The target was a bacterial four helix bundle protein.

Target sequence: MKFEDLDVWKRSARLSADIYKALINLKDYGFKDQITRSGLSIPSNIAEGMERESPKECINFLSYAKGSCGELRTQVYIGMDIGYINEQSGKLWINETREISAMLVGLEPISVGHVHMVRALPTGLLGHV

Starting nanobody, numbered sequentially along the chain: QVQLVESGGGLVQAGGSLRLSCAASGFTSRVLALAWYRQAPGKEREWVAAIIIGLPATRYADSVKGRFTISRDNAKNTVYLQMNSLKPEDTAVYYCNVVAKRPGPGTVDYWGQGTQVTVSA

All structures and binding outcomes described here were predicted by computation, and none was measured.

The starting design served as the first reference. The mutation L55->F replaced a CDR2 leucine that rested against target L6 and L62. The variant was predicted to bind worse and was not kept. The phenylalanine also reached target V8, M50 and L104, but the pose shifted and binder R72 lost its salt bridge to target E108. The ring may have been too bulky to fit without displacing the binder.

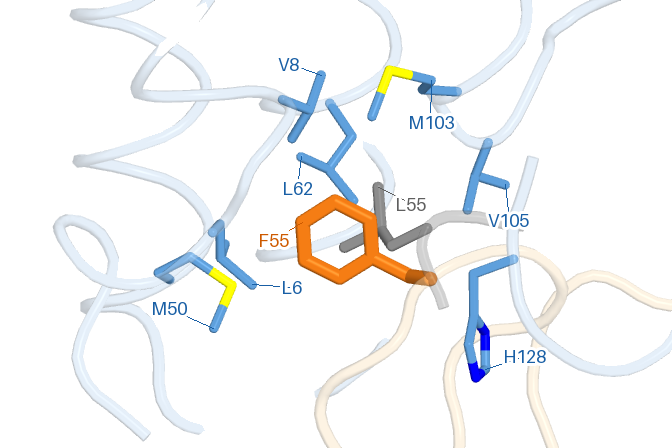
L55->F near target L6, V8, M50 and L62, with the old side chain gray, the new one orange and target residues blue. These views use one predicted model apiece and draw its polar contacts as dashes; the discussion ignores those that don't recur across predictions.

The next variant combined V31->F in CDR1 with P56->R in CDR2. The valine had lain against target L125, and the proline had grazed target M1 and L6. As a result, predicted affinity increased, and this variant became the reference. In a shifted pose, F31 only brushed target V105, while R56 hydrogen-bonded to the backbone of target M103 and L107 and took over from binder R72 as the salt-bridge partner of target E108. These polar contacts offered a plausible explanation, although neither mutation was tested alone.

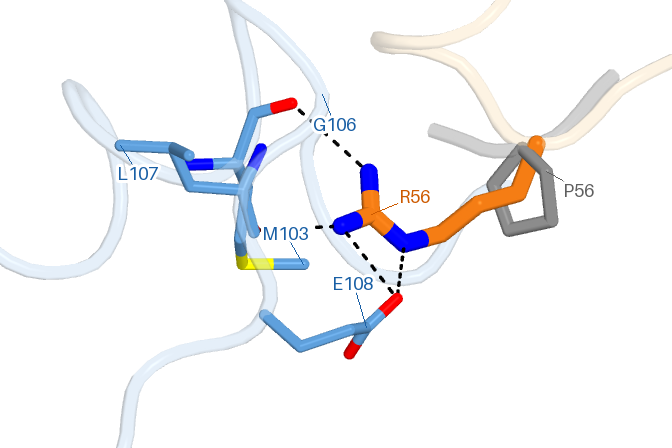
P56->R beside target M103, G106, L107 and E108.

In CDR2, L55->I and A57->S altered the leucine lying against target L6 and L62 and an alanine that skimmed target L6. According to the model, the pair probably lowered affinity, and it was discarded. I55 kept the leucine's contacts and added target M50, which S57 also grazed. However, the pose moved and binder R56 lost its hydrogen bonds to the target backbone, perhaps because the loop settled differently around the new side chains.

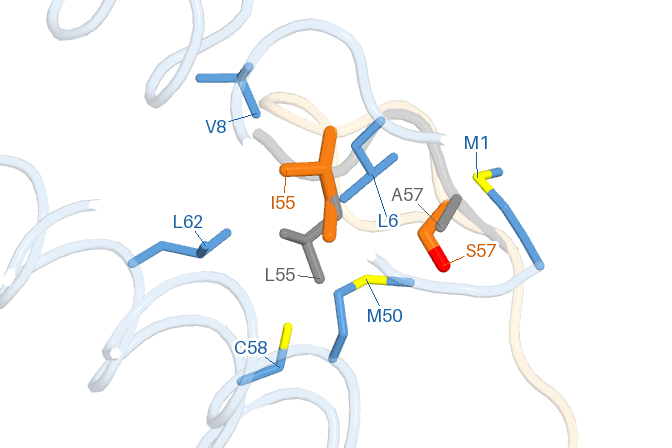
L55->I and A57->S near target L6, M50 and L62, with the old binder laid onto the new pose.

A35->Y enlarged a CDR1 alanine that made only slight contact with target P55. Given this mutation, the binder was expected to bind worse, so the reference stood. The tyrosine pressed against target P55 and K56 and hydrogen-bonded to the proline's backbone, but binder W47 lost target E53 and binder I52 lost target P55. The large ring apparently gained its contacts at its neighbors' expense.

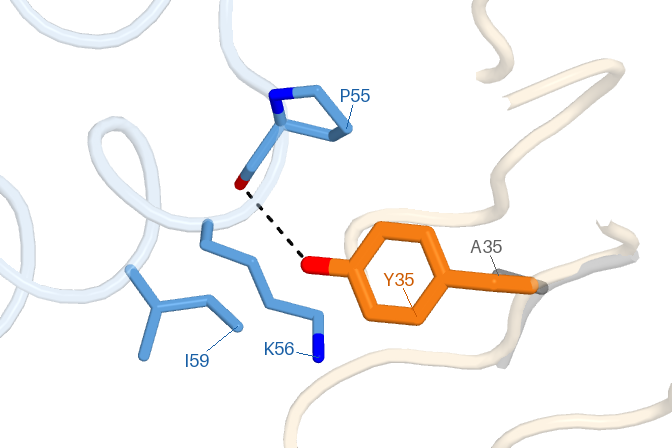
A35->Y beside target P55, K56 and I59.

I53->F and T58->L both lay in CDR2, where the isoleucine had rested on target G106 and the threonine had no stable contact. The predicted effect on binding was positive, and the variant became the reference. F53 touched target M103 and G106 only lightly, and L58 made no lasting contact. Elsewhere, binder L55 gained target C58 and binder V99 gained target I59. The mutated residues' own contacts did not explain the improvement, which may have come from better seating of the loops.

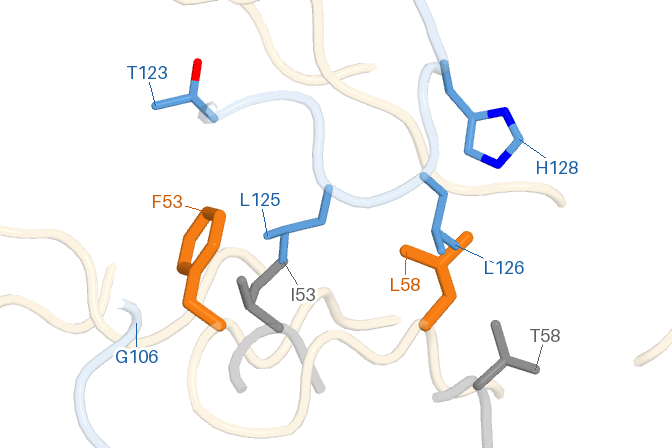
I53->F and T58->L, shown with target G106, T123, L125 and L126.

L58->N changed that non-contacting CDR2 leucine, and T107->M changed a CDR3 threonine that brushed target K56 and I59. The pair tended to leave predicted binding alone and was not adopted. N58 still had no stable partner, whereas M107 lay firmly against target K56 and I59. Gains such as a hydrogen bond from binder R30 to the backbone of target V105 may have been offset as R30 lost target L107 and binder L32 lost target V105.

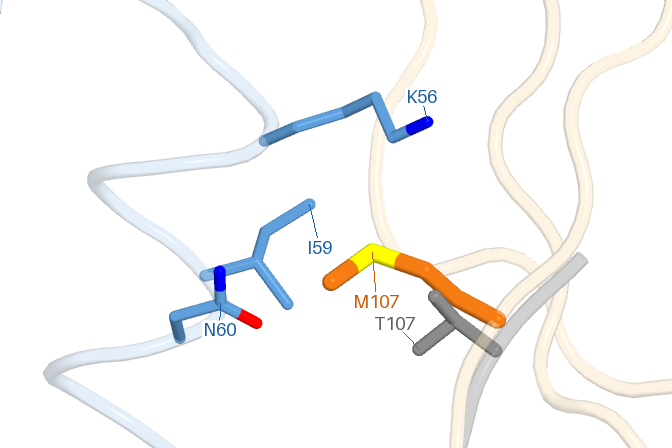
T107->M beside target K56, I59 and N60.

R30->H and R59->G replaced two arginines. In CDR1, R30 had lain along target V105 and L107. In CDR2, R59 had rested on target M50 and hydrogen-bonded to the backbone of target M50 and R52. This variant was predicted to bind far worse and was dropped. The pose shifted, and neither replacement held a stable contact. Both were presumably too short to reach the former partners, though the loss could not be divided between them.

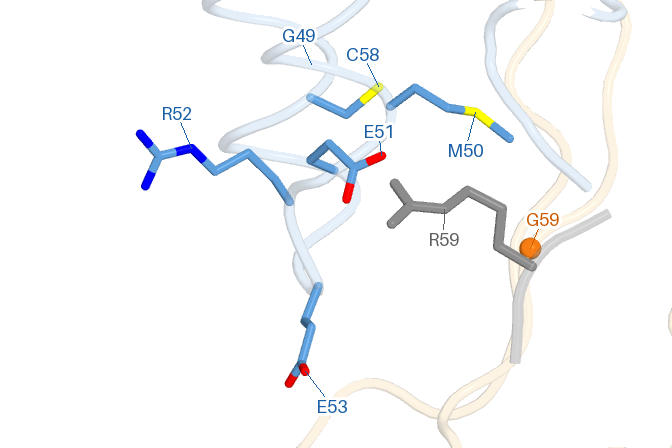
R59->G beside target G49, M50, R52 and E53.

A35->D placed an acid at the CDR1 alanine, which had no stable target contact in this reference. Computed affinity fell sharply, and the reference was retained. The aspartate merely grazed target P55, the pose shifted, and binder L32, W47 and A50 lost target V105, E53 and P55, respectively. Partly burying a charge beside a nonpolar proline was probably costly. Together with the tyrosine result, this suggested a site suited to a small, uncharged residue.

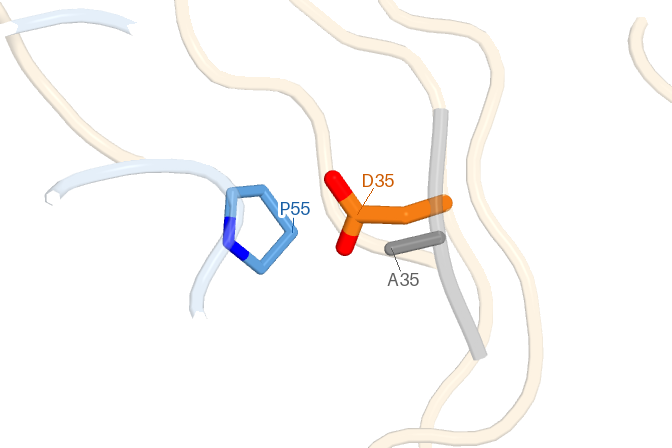
A35->D beside target P55.

A33->P in CDR1 was paired with G54->Q in CDR2. The alanine had lightly touched target I59, and the glycine had skimmed target V8, L62 and the stretch from M103 to G106. The model indicated much lower affinity, and the variant was rejected. It could not be placed on the target with confidence, so no new contacts could be assigned. Proline restricts the backbone and glutamine needs room that glycine does not, so either might have disrupted the fit.

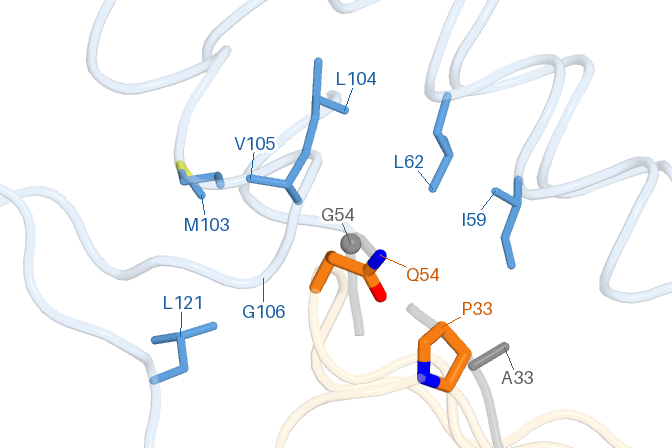
A33->P and G54->Q near target I59, L62 and M103 to G106, with the variant laid onto the earlier design's pose.

F53->I restored the original CDR2 residue in place of the phenylalanine that brushed target M103 and G106. With this reversion, the binder was expected to bind worse, and F53 stayed. The isoleucine rested on target G106 in a shifted pose, where binder F31, L34 and V79 met target L125 but binder L55 lost target C58. This isolated change supported a role for F53 in the earlier gain, probably through the positioning of the binder.

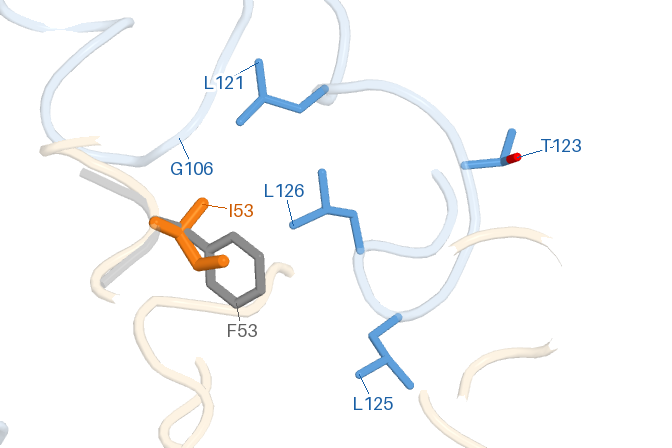
F53->I, shown with target G106, T123, L125 and L126.

L32->V shortened a CDR1 leucine that spanned target I59 and V105, while V99->M lengthened a CDR3 valine lying against target I59. The predicted effect was strongly negative, and neither was kept. V32 retained only target I59, and M99 reached both that residue and target K56. The pose shifted, and binder R56 lost its hydrogen bond to the backbone of target L107. Losing the leucine's reach may have mattered, but the methionine could also have displaced the binder.

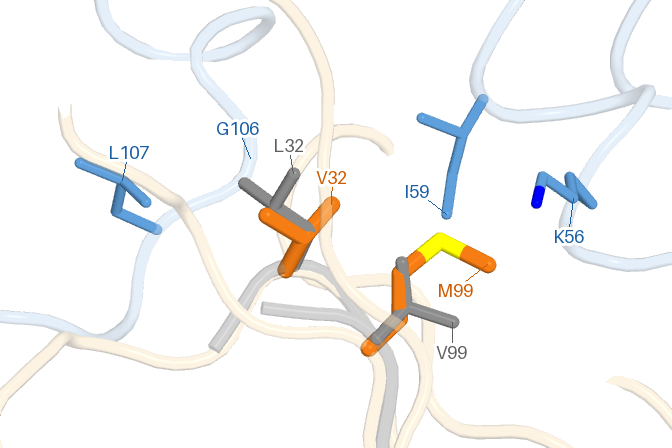
L32->V and V99->M near target K56, I59, G106 and L107, with the old binder laid onto the new pose.

L58->I changed the non-contacting CDR2 position, and D109->Y replaced a CDR3 aspartate that formed a salt bridge with target K56. Together they tended to worsen predicted binding and were set aside. I58 made no stable contact, and Y109 only grazed the lysine. As the pose moved, binder L32, L55 and R59 lost target I59, L6 and M50, respectively. The missing charge pair was the more evident candidate cause, although it was not isolated.

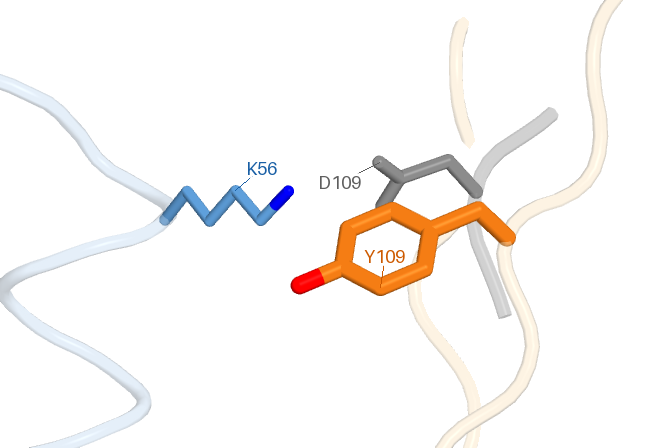
D109->Y beside target K56.

L55->Y and R56->F introduced adjacent aromatic residues into CDR2. The leucine had nestled among target L6, M50, C58 and L62, and the arginine had hydrogen-bonded to the backbone of target M103 and L107. The variant was predicted to bind far worse, leaving the reference unchanged. No reliable pose emerged. Tyrosine plausibly crowded a site where phenylalanine had already fared poorly, and F56 lacked the arginine's side-chain hydrogen-bond donors.

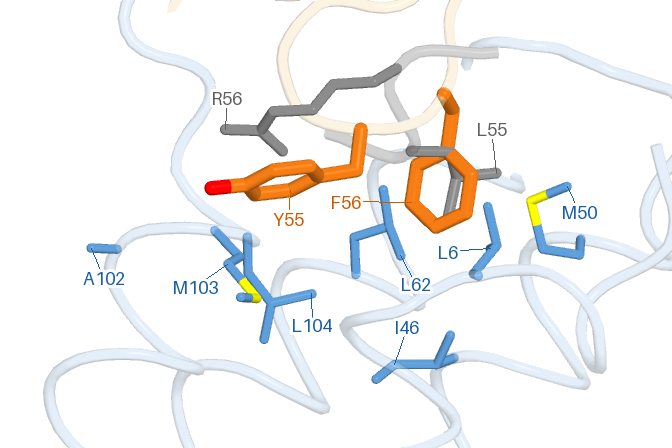
L55->Y and R56->F, shown with target L6, M50, L62, M103 and L104.

L32->K was combined with G54->Q, altering the CDR1 leucine on target I59 and V105 and the CDR2 glycine close to target L62 and M103 to G106. Predicted affinity decreased greatly, and the variant was discarded. K32 kept only target I59. Q54 lay against target L62 and V105 and hydrogen-bonded to the backbone of target L104 and G106, but the pose shifted and binder R30 and R56 lost their contacts with target L107. Crowding at position 54 would fit both glutamine variants, though a charge on the nonpolar surface under position 32 may also have contributed.

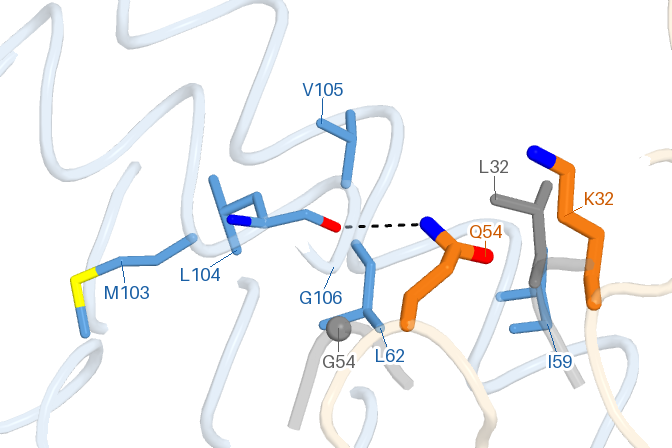
L32->K and G54->Q near target I59, L62, L104, V105 and G106.

V99->I added a methylene group to the CDR3 valine resting on target I59. According to the model, this probably raised affinity, and the variant became the reference. With a shift in pose, the isoleucine covered target P55 and K56 as well as I59. It seemed to extend nonpolar contact along this helix while keeping valine's branched shape.

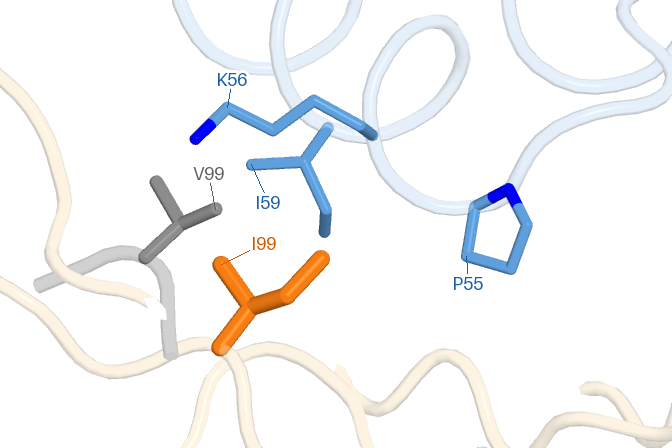
V99->I beside target P55, K56 and I59.

L55->I and D109->I replaced the CDR2 leucine lying against target L6, M50 and L62 and the CDR3 aspartate paired with target K56. Given both, the binder was expected to bind far worse, and neither was carried forward. In an altered pose, I55 exchanged target L6 for V8 and L104, I109 only brushed the lysine, and binder L32 lost target V105. Both positions had featured in earlier setbacks, so the changed shape and the lost salt bridge may each have contributed.

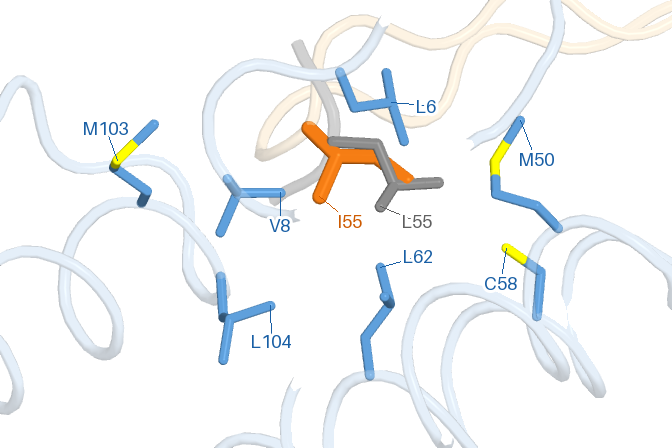
L55->I among target L6, V8, M50, L62 and L104.

R59->K and I99->S changed the CDR2 arginine that held the backbone of target M50 and R52 and the CDR3 isoleucine covering target P55, K56 and I59. The predicted effect was about neutral, and the reference remained. The pose shifted, with K59 preserving the backbone hydrogen bonds but no longer resting on target M50, and S99 only grazing target I59. Lysine thus appeared an adequate donor. The contacts did not explain why serine was tolerated, so a bulky residue at position 99 could not be considered essential.

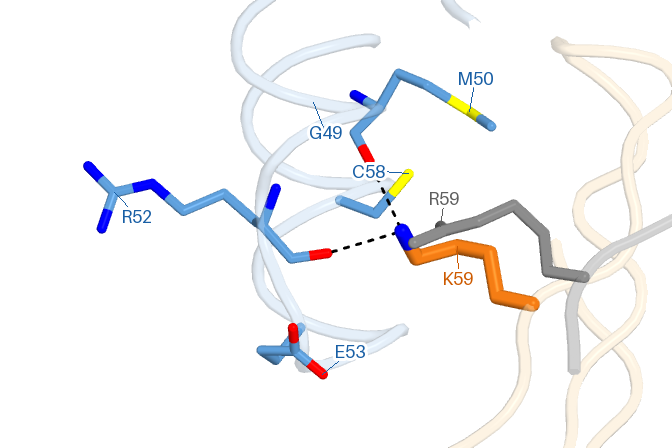
R59->K beside target G49, M50, R52 and E53.

R56->E reversed the charge of the CDR2 arginine paired with target E108, and A57->L enlarged the adjacent alanine, which skimmed target M1 and L6. The pair markedly worsened predicted binding and was rejected. E56 had no stable contact, while L57 lay against target M1 and M50. In the shifted pose, binder F27 and F31 met target P109, but binder L32 lost target V105 and binder R59 no longer rested on target M50. Repulsion from target E108 was a likely factor, possibly compounded by the leucine's bulk.

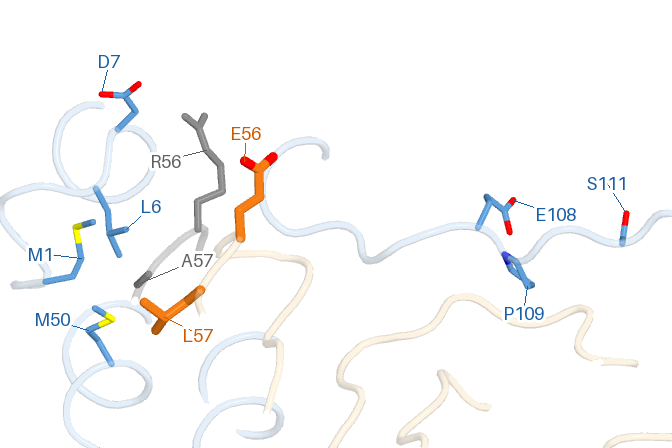
R56->E and A57->L near target M1, L6, M50 and E108.

The best design overall was the V99->I variant, which also carried V31->F, I53->F, P56->R and T58->L. It was predicted to bind far better than the starting nanobody, and its interface was modelled with confidence.

Final sequence: QVQLVESGGGLVQAGGSLRLSCAASGFTSRFLALAWYRQAPGKEREWVAAIIFGLRALRYADSVKGRFTISRDNAKNTVYLQMNSLKPEDTAVYYCNVIAKRPGPGTVDYWGQGTQVTVSA

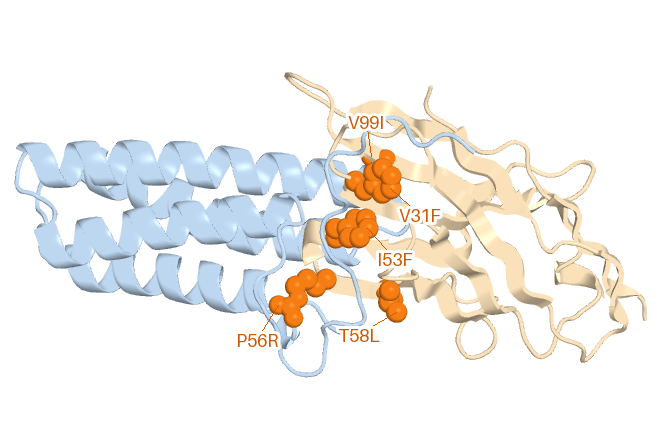
The final complex, with the target pale blue, the binder pale orange and the side chains that differ from the start as orange spheres.

The predictions favored a nonpolar center held by well-placed charged residues. Binder L55 suited the patch formed by target L6, M50 and L62, and every variant replacing it fared worse. Binder L32 spanned target I59 and V105, while binder A33, W47, A50, I52 and I99 covered the helical surface around target P55 and I59. Isoleucine was preferred to valine at position 99, and phenylalanine to isoleucine at position 53 despite its light contact.

Around this center, the predictions favored arginine at binder position 56 facing target E108, aspartate at 109 facing target K56, and a long donor, arginine or lysine, at 59 for the backbone of target M50 and R52. Binder R30 added contact along target V105 and L107. They disfavored a bulky or acidic residue at binder position 35 and an aromatic ring at 55. On the weaker evidence of paired mutations, they also argued against enlarging binder G54, shortening or charging L32, placing proline at 33, or removing the charge pairs. Added contacts were often no advantage when they came at the cost of existing ones.